Minibinder mutations against a STAS/SEC14 domain-containing protein

Our target is a STAS/SEC14 domain-containing protein from Hymenobacter.

Target sequence: MSYDFDNMWLSVEWRGHQEPGTIQADCELILHYLMEHDGHKLLCDGSDARDGWDGIERWVGQQYFPRLAQAGVQAVAWINPTDLVSKAEILTIVRYATTPYVSVFDCGAQACDWLRQTHLAAYE

Starting minibinder: NREERRRLSEELRPILVAKIRRFMAAEREAERVRREGGDPARLAELEAEVRRLLREMRAIAREMRALEAQ

Modelled complex:
């Protein structure tokens, strides 16, 4: 997990098999880091993820993502895993999401381009 | 046996690919219709298709995981 100061977003990488409890704990660390950096954009690179999301898809989409939005995150770009089962899990999470803006991409370059071009709502 | 379970999982793979592709296309179209203030009936049809495809792709993914977990 690292903050990209050139693009002003937090980058997170998900690799291999994960346990749901470990994913949830890491999600809390990500939220903490975003709050510390006053981060508004999150890049999730799941290209090498295998599994572990089954059973927590609703929690991520309907509980965790709204907490990110409440903390100031306005856009999340998610790079899909190449593993088909993990891809189905990620698509399920995104389907549950209502806030913030969450988009999925099969290509990392497209994810970064979209996130870079996403304008933050800074006014009323 | 293990070999047969692996073969069955590989038969499901192209079906899952097709379902995911259709799901993503339907979701993209639904978002476009929603953004442009399109026909509510058309949007309802797209949302129903998205929900059906989600259920189907999740069922296939779970079956593949079970076959491969042996």

Every structure we discuss is computed, and every verdict on binding comes from a predicted interface score, not a measurement.

Step 1. We begin by making R13L and L54I in the binder, and the variant scores below the starting design. Originally, Arg13 in the binder's first helix rests on the target's Leu84, while Leu54 in its second helix lies against the target's Thr92 and Arg95. Leucine removes a charge, and isoleucine branches closer to the backbone. The variant cannot be placed reliably on the target, so we can't tell which matters. The starting sequence remains our working design.

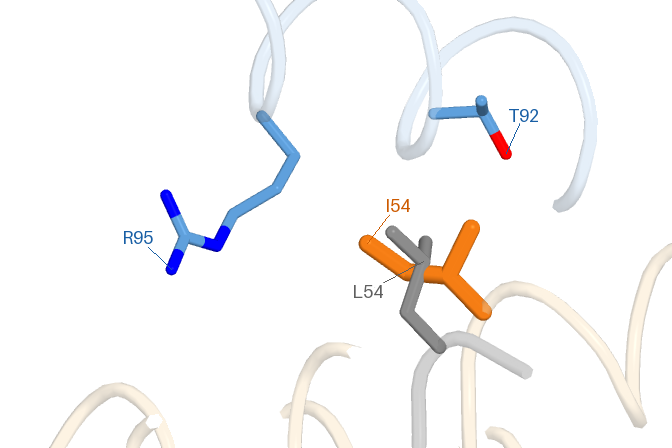
L54I beside the target's Thr92 and Arg95, with the old side chain in gray, the new one in orange and target residues in blue. Only one of the repeated predictions is pictured each time, with dashes for its possible hydrogen bonds; the text follows the consensus of the predictions, so the two can differ.

Step 2. With L16N and R58G, the design ranks far lower. The binder's Leu16 normally covers the target's Leu84, and its Arg58 leans on Thr92 and hydrogen-bonds to Tyr96. Asparagine is a poor partner for a leucine, and glycine both removes a side chain and tends to loosen a helix. Either could explain why the prediction finds no trustworthy arrangement.

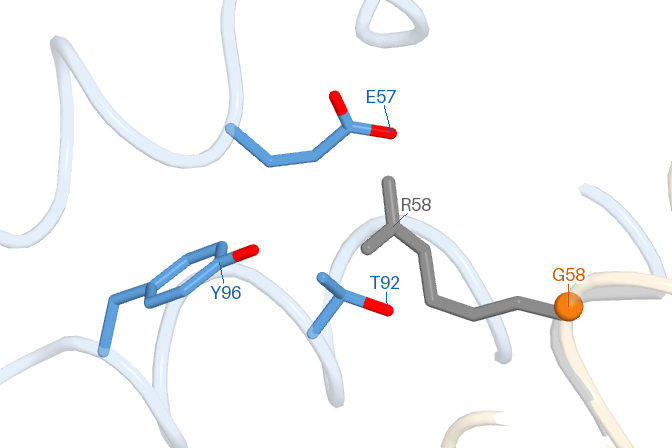
R58G, overlaid on the earlier design's pose, with the target's Glu57, Thr92 and Tyr96.

Step 3. Next come R13G and E27V, which together score far below the working design. Glycine takes away the side chain that meets the target's Leu84. Valine replaces the binder's Glu27, in the first helix, which only grazes the target's Arg95. The docking becomes uncertain, and a weakened helix is one possible cause, since neither newcomer favors helices as the old residues do.

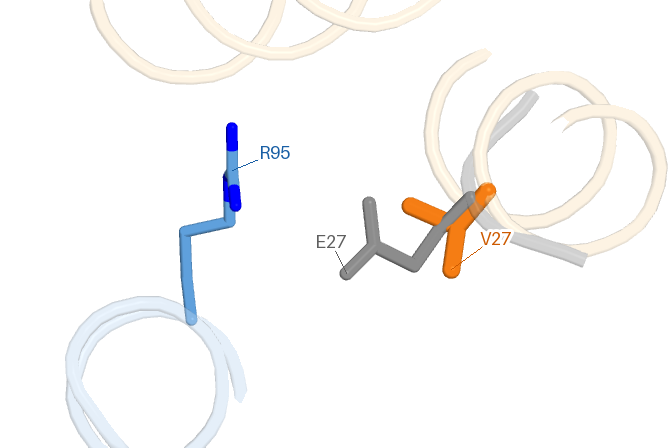
E27V, superimposed on the earlier design's pose, near the target's Arg95.

Step 4. The pair E27Y and E47K ranks lower. Both of these binder glutamates sit near the target's Arg95, and Glu47, on the second helix, forms a salt bridge with it. We have removed their negative charge and put a positive lysine in that neighborhood. Repulsion is a reasonable guess, though there is no dependable model of the complex to check.

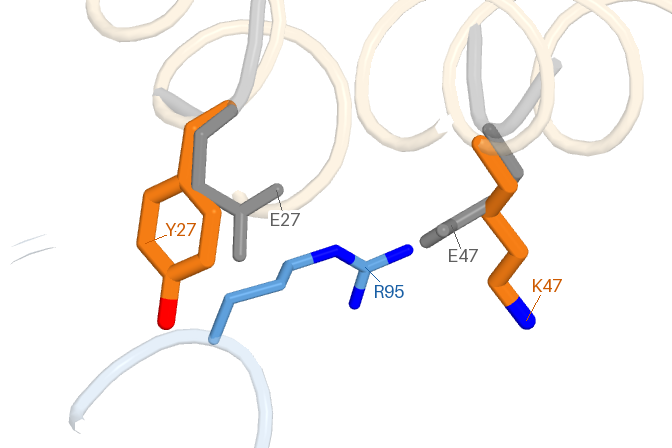
E27Y and E47K, placed on the earlier design's pose, with the target's Arg95.

Step 5. Now take E27V alone: it scores below the working design. The binder's Glu27 hardly reaches the target's Arg95, yet without it the placement is doubtful. Its charge may help from a distance, or it may support the helix. The drop is smaller than in step 3, suggesting that R13G added a cost there.

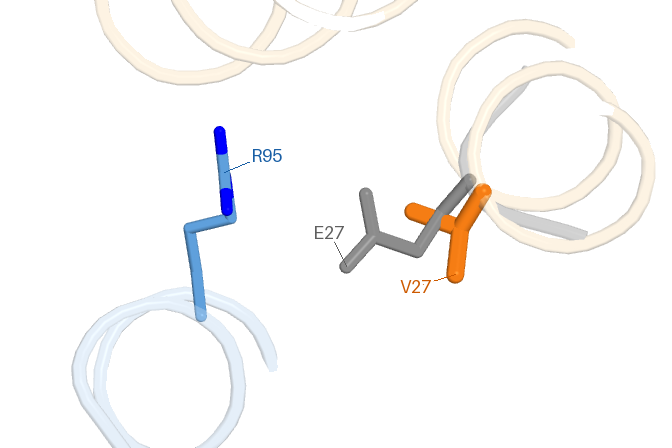
E27V and the target's Arg95, with the variant set onto the earlier design's pose.

Step 6. E47D ranks lower than the working design. Aspartate keeps the charge with which the binder's Glu47 pairs with the target's Arg95, but it is a carbon shorter and less comfortable in a helix. No convincing binding mode emerges. We can infer that charge alone is not enough here, and that reach may matter too.

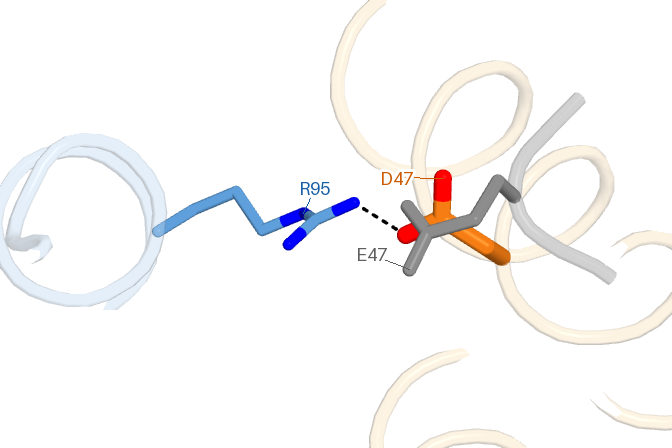
E47D next to the target's Arg95.

Step 7. Combining E47D with V50Y gives a score below the working design's. The binder's Val50, about a helical turn from Glu47, sits against the target's Arg95, and tyrosine asks for much more room there. The pose is unresolved. Since E47D already costs something alone, we learn little about the tyrosine.

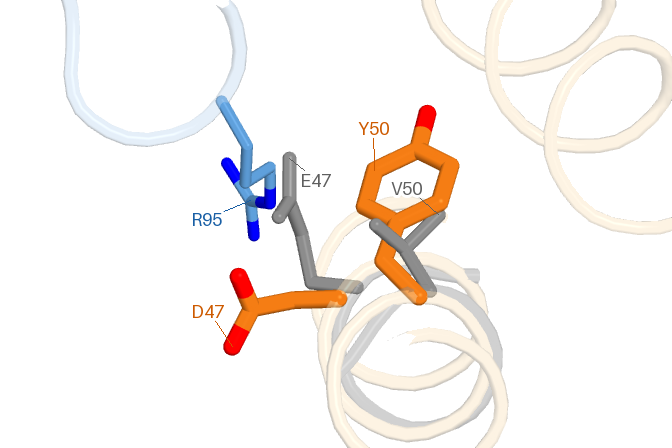
V50Y and E47D, overlaid on the earlier design's pose, around the target's Arg95.

Step 8. We try M24F with L54F, and the result ranks lower. The binder's Met24, in the first helix, just brushes the target's Asn80, Lys87 and Asp106, while Leu54 contacts Thr92 and Arg95. Rigid rings may be hard to fit at either site, but with both changed and the complex poorly defined, we cannot separate them.

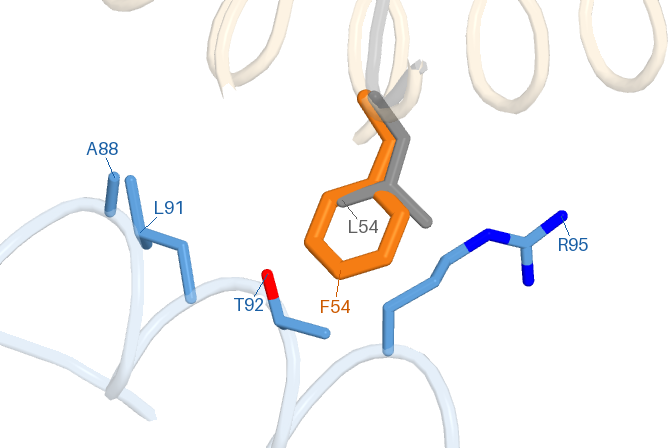
L54F, superimposed on the earlier design's pose, with the target's Ala88, Leu91, Thr92 and Arg95.

Step 9. L54N scores above the working design. Leucine could only press against the target's Thr92 and Arg95; asparagine keeps the Arg95 contact and hydrogen-bonds to Thr92. A similarly sized side chain that answers the threonine's hydroxyl seems to suit this polar spot. Elsewhere, the binder's Ile20 gains contact with the target's Leu84, and its Arg65 forms a salt bridge with the target's Asp51. We carry L54N forward.

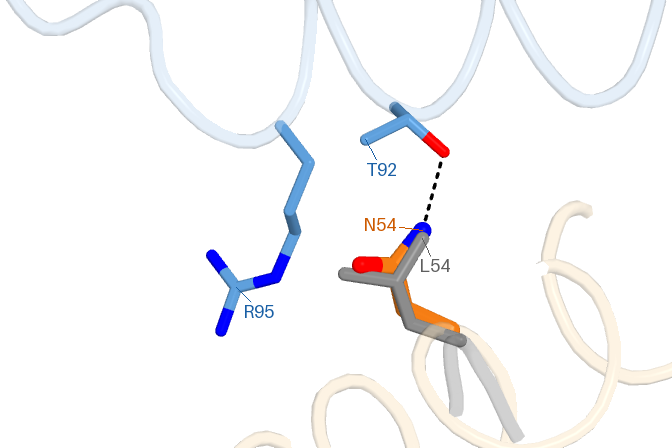
L54N with the target's Thr92 and Arg95.

Step 10. On that background, M24Y ranks lower. In the working design, the binder's Met24 now lies against the target's Leu91. Methionine can bend to fit, whereas tyrosine brings a broad, stiff ring. Crowding is plausible, although the prediction is too unsure of the binder's position to show it.

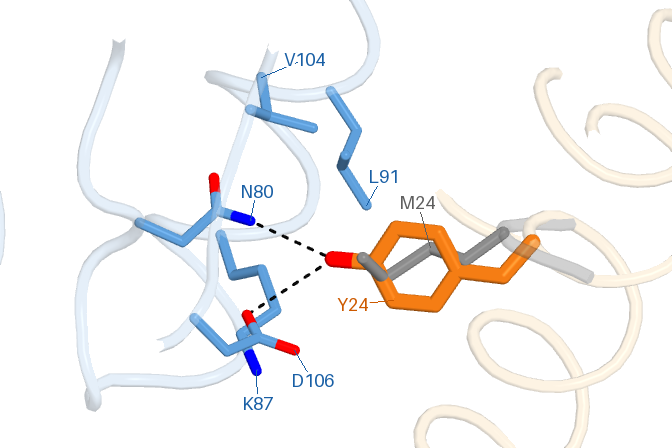
M24Y among the target's Asn80, Lys87, Leu91, Val104 and Asp106.

Step 11. F23Y together with N54L scores about level with the working design. In the binder's first helix, Phe23 touches the target's Leu91 and Arg95, and tyrosine keeps only Leu91. Leucine at 54 still meets Thr92 and Arg95 but gives up the hydrogen bond, and the binder's Ile20 leaves Leu84. Meanwhile, its Glu27 and Glu47 gain salt bridges to Arg95, which may offset those losses. We keep Phe23 and Asn54.

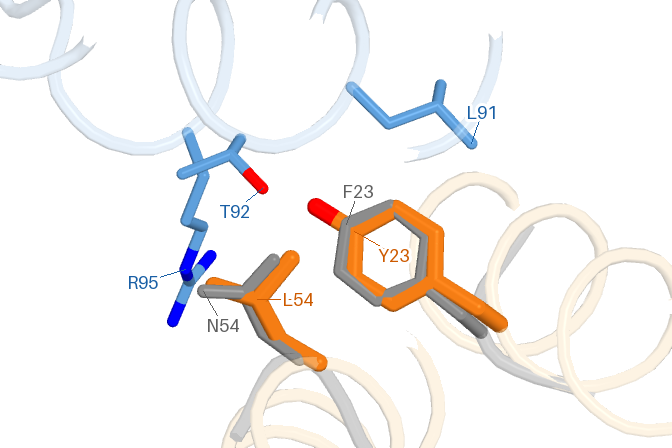
N54L and F23Y with the target's Leu91, Thr92 and Arg95.

Step 12. Make M24Q and R51D, and the design ranks higher. Glutamine preserves methionine's contact with the target's Leu91. On the second helix, the binder's Arg51 had put a positive charge close to the target's Arg95, and aspartate turns that into a salt bridge. It is an appealing explanation, but neither mutation is tested alone.

Other contacts shift as well. The binder's Arg58 trades its hydrogen bond to Tyr96 for a salt bridge with the target's Glu57, and its Arg62 settles against the target's Asp54. Its Ile20 loses Leu84, and its Arg65 loses the bridge to the target's Asp51. Both mutations join the working design.

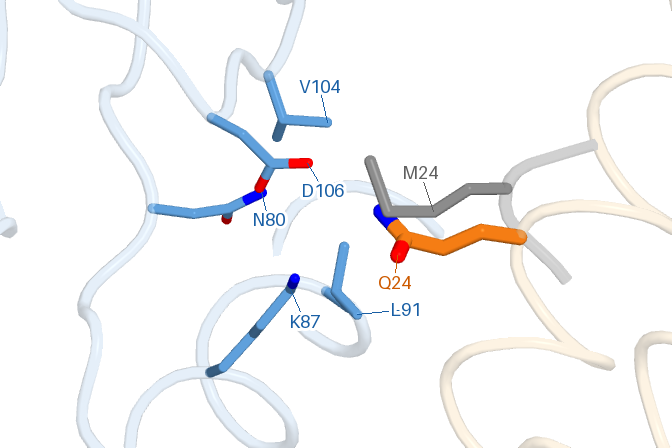
M24Q with the target's Asn80, Lys87, Leu91, Val104 and Asp106.

Step 13. Q24F scores far below the working design. The binder's Gln24 fits against the target's Leu91, but with phenylalanine there is no credible docking. Together with tyrosine in step 10, this suggests that a ring is too bulky or rigid for a site that accepts slender methionine and glutamine.

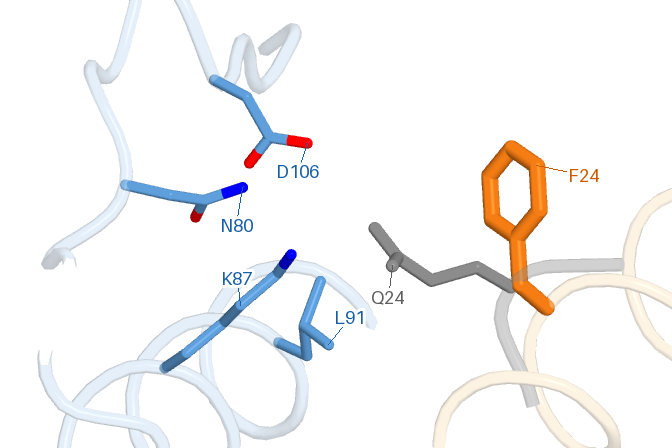
Q24F with the target's Asn80, Lys87, Leu91 and Asp106.

Step 14. With V17A, the binder ranks higher. Its Val17, in the first helix, rests on the target's Leu84, which alanine scarcely reaches. The binder's Arg13 also loses Leu84, but Ile20 regains it and Leu16 picks up the target's Val85. Perhaps the smaller residue lets its neighbors settle, and alanine also favors a helix more than valine does. V17A stays.

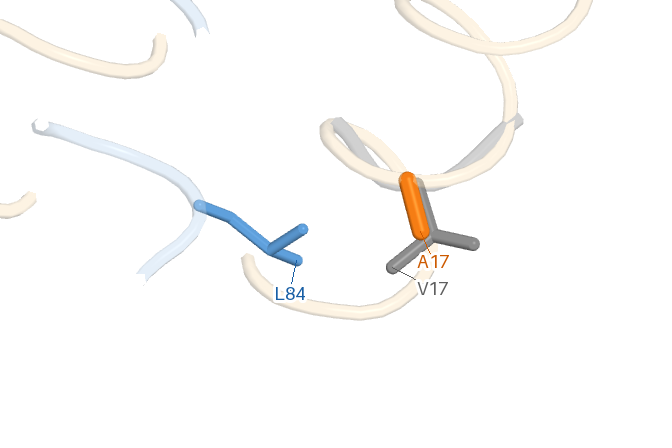
V17A beside the target's Leu84.

Step 15. V50L and R58I together score above the working design. Leucine keeps valine's contact with the target's Arg95, using a longer side chain. Isoleucine gives up Arg58's salt bridge to the target's Glu57 and its contact with Thr92, and lies against Glu89 instead. On the binder's first helix, Arg13 and Ala17 now meet Leu84 and Ile20 reaches Ala88, while Gln24 comes off Leu91. Closer nonpolar packing may account for the gain, though we can't assign it to either mutation. We adopt both.

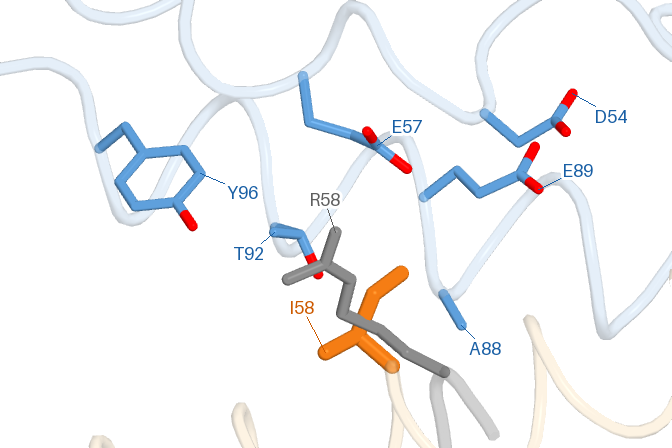
R58I with the target's Asp54, Glu57, Ala88, Glu89, Thr92 and Tyr96.

Step 16. L50W paired with N54L ranks far lower. Tryptophan still touches the target's Arg95, and leucine still touches Thr92 and Arg95, but the hydrogen bond to Thr92 is gone. The binder's Glu47 loses its salt bridge and backbone hydrogen bond with Arg95. Its Gln24 returns to Leu91 and loses a hydrogen bond to the target's Asp106. The large ring may be disturbing the fit, although the leucine could share the blame.

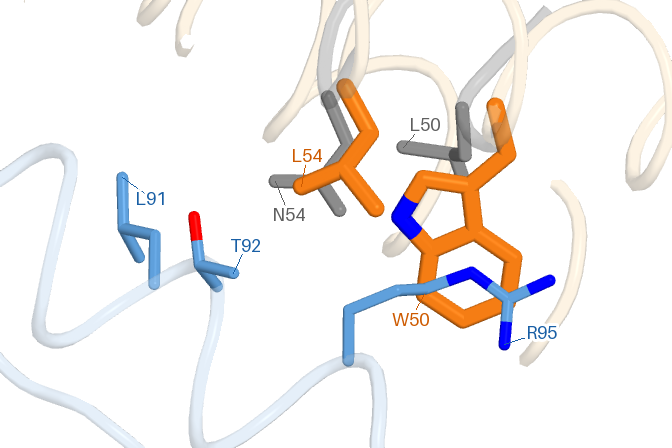
N54L and L50W with the target's Leu91, Thr92 and Arg95.

Step 17. L50F, on its own, scores far below the working design. Like leucine, phenylalanine contacts the target's Arg95. Yet the binder's Glu47 again loses its links to Arg95, and its Gln24 again loses Asp106, this time with Asn54 unchanged. So a ring at position 50 appears sufficient to disrupt these polar contacts. We keep leucine.

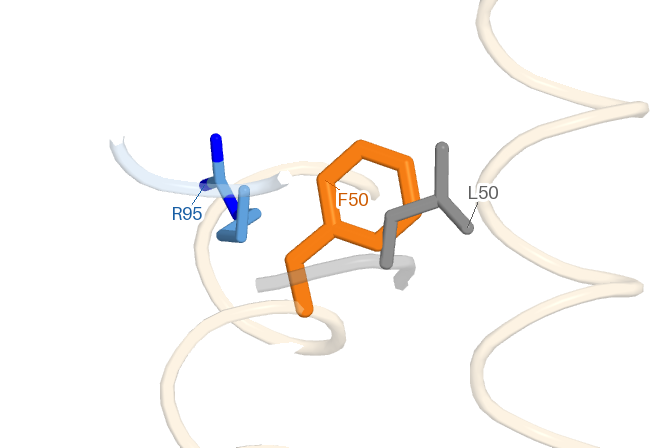
L50F against the target's Arg95.

The best design overall is the one from step 15, carrying V17A, M24Q, V50L, R51D, L54N and R58I. It ranks far higher than the start, and its interface is predicted with confidence.

Final minibinder: NREERRRLSEELRPILAAKIRRFQAAEREAERVRREGGDPARLAELEAELDRLNREMIAIAREMRALEAQ

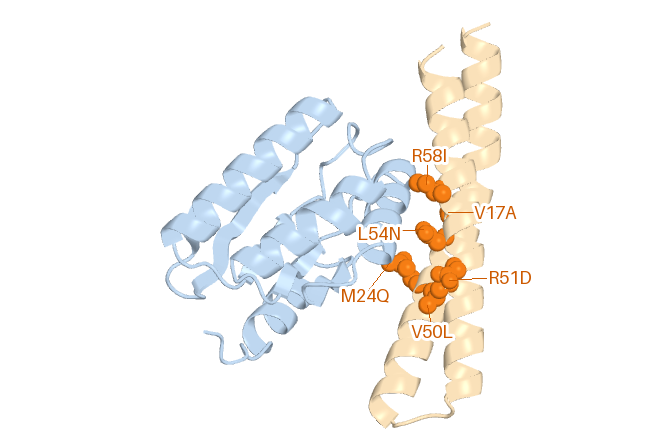
The whole final complex, with the target in pale blue, the binder in pale orange and side chains that differ from the start as orange spheres.

So what does this target want from a binder? The predictions favor nonpolar cover for the target's Leu84, Val85, Ala88 and Leu91, supplied by the binder's Leu16, Ile20, Phe23, Met57, Ala61 and Met64. Most of these are never varied, so their role rests on modelled contacts. At binder position 17, small alanine is preferred to valine.

Around the target's Arg95, they favor negative charge and moderate size: glutamate at binder position 47, aspartate at 51, leucine at 50, and asparagine at 54, which hydrogen-bonds to Thr92. Glutamate is also worth keeping at 27. At 24, a flexible glutamine can hydrogen-bond to the target's Lys87 and Asp106. Along the target's acidic patch, the binder's Ile58 lies on Glu89, its Arg62 pairs with Glu57, and its Arg65 pairs with Asp51, Asp54 and Glu89. Remember that Gln24, Asp51, Leu50 and Ile58 arrive only through paired mutations.

The predictions most clearly disfavor aromatic rings at binder positions 24 and 50, shortening Glu47 and replacing Glu27 with valine. On less direct evidence, they also argue against glycine within the helices and positive charge facing the target's Arg95.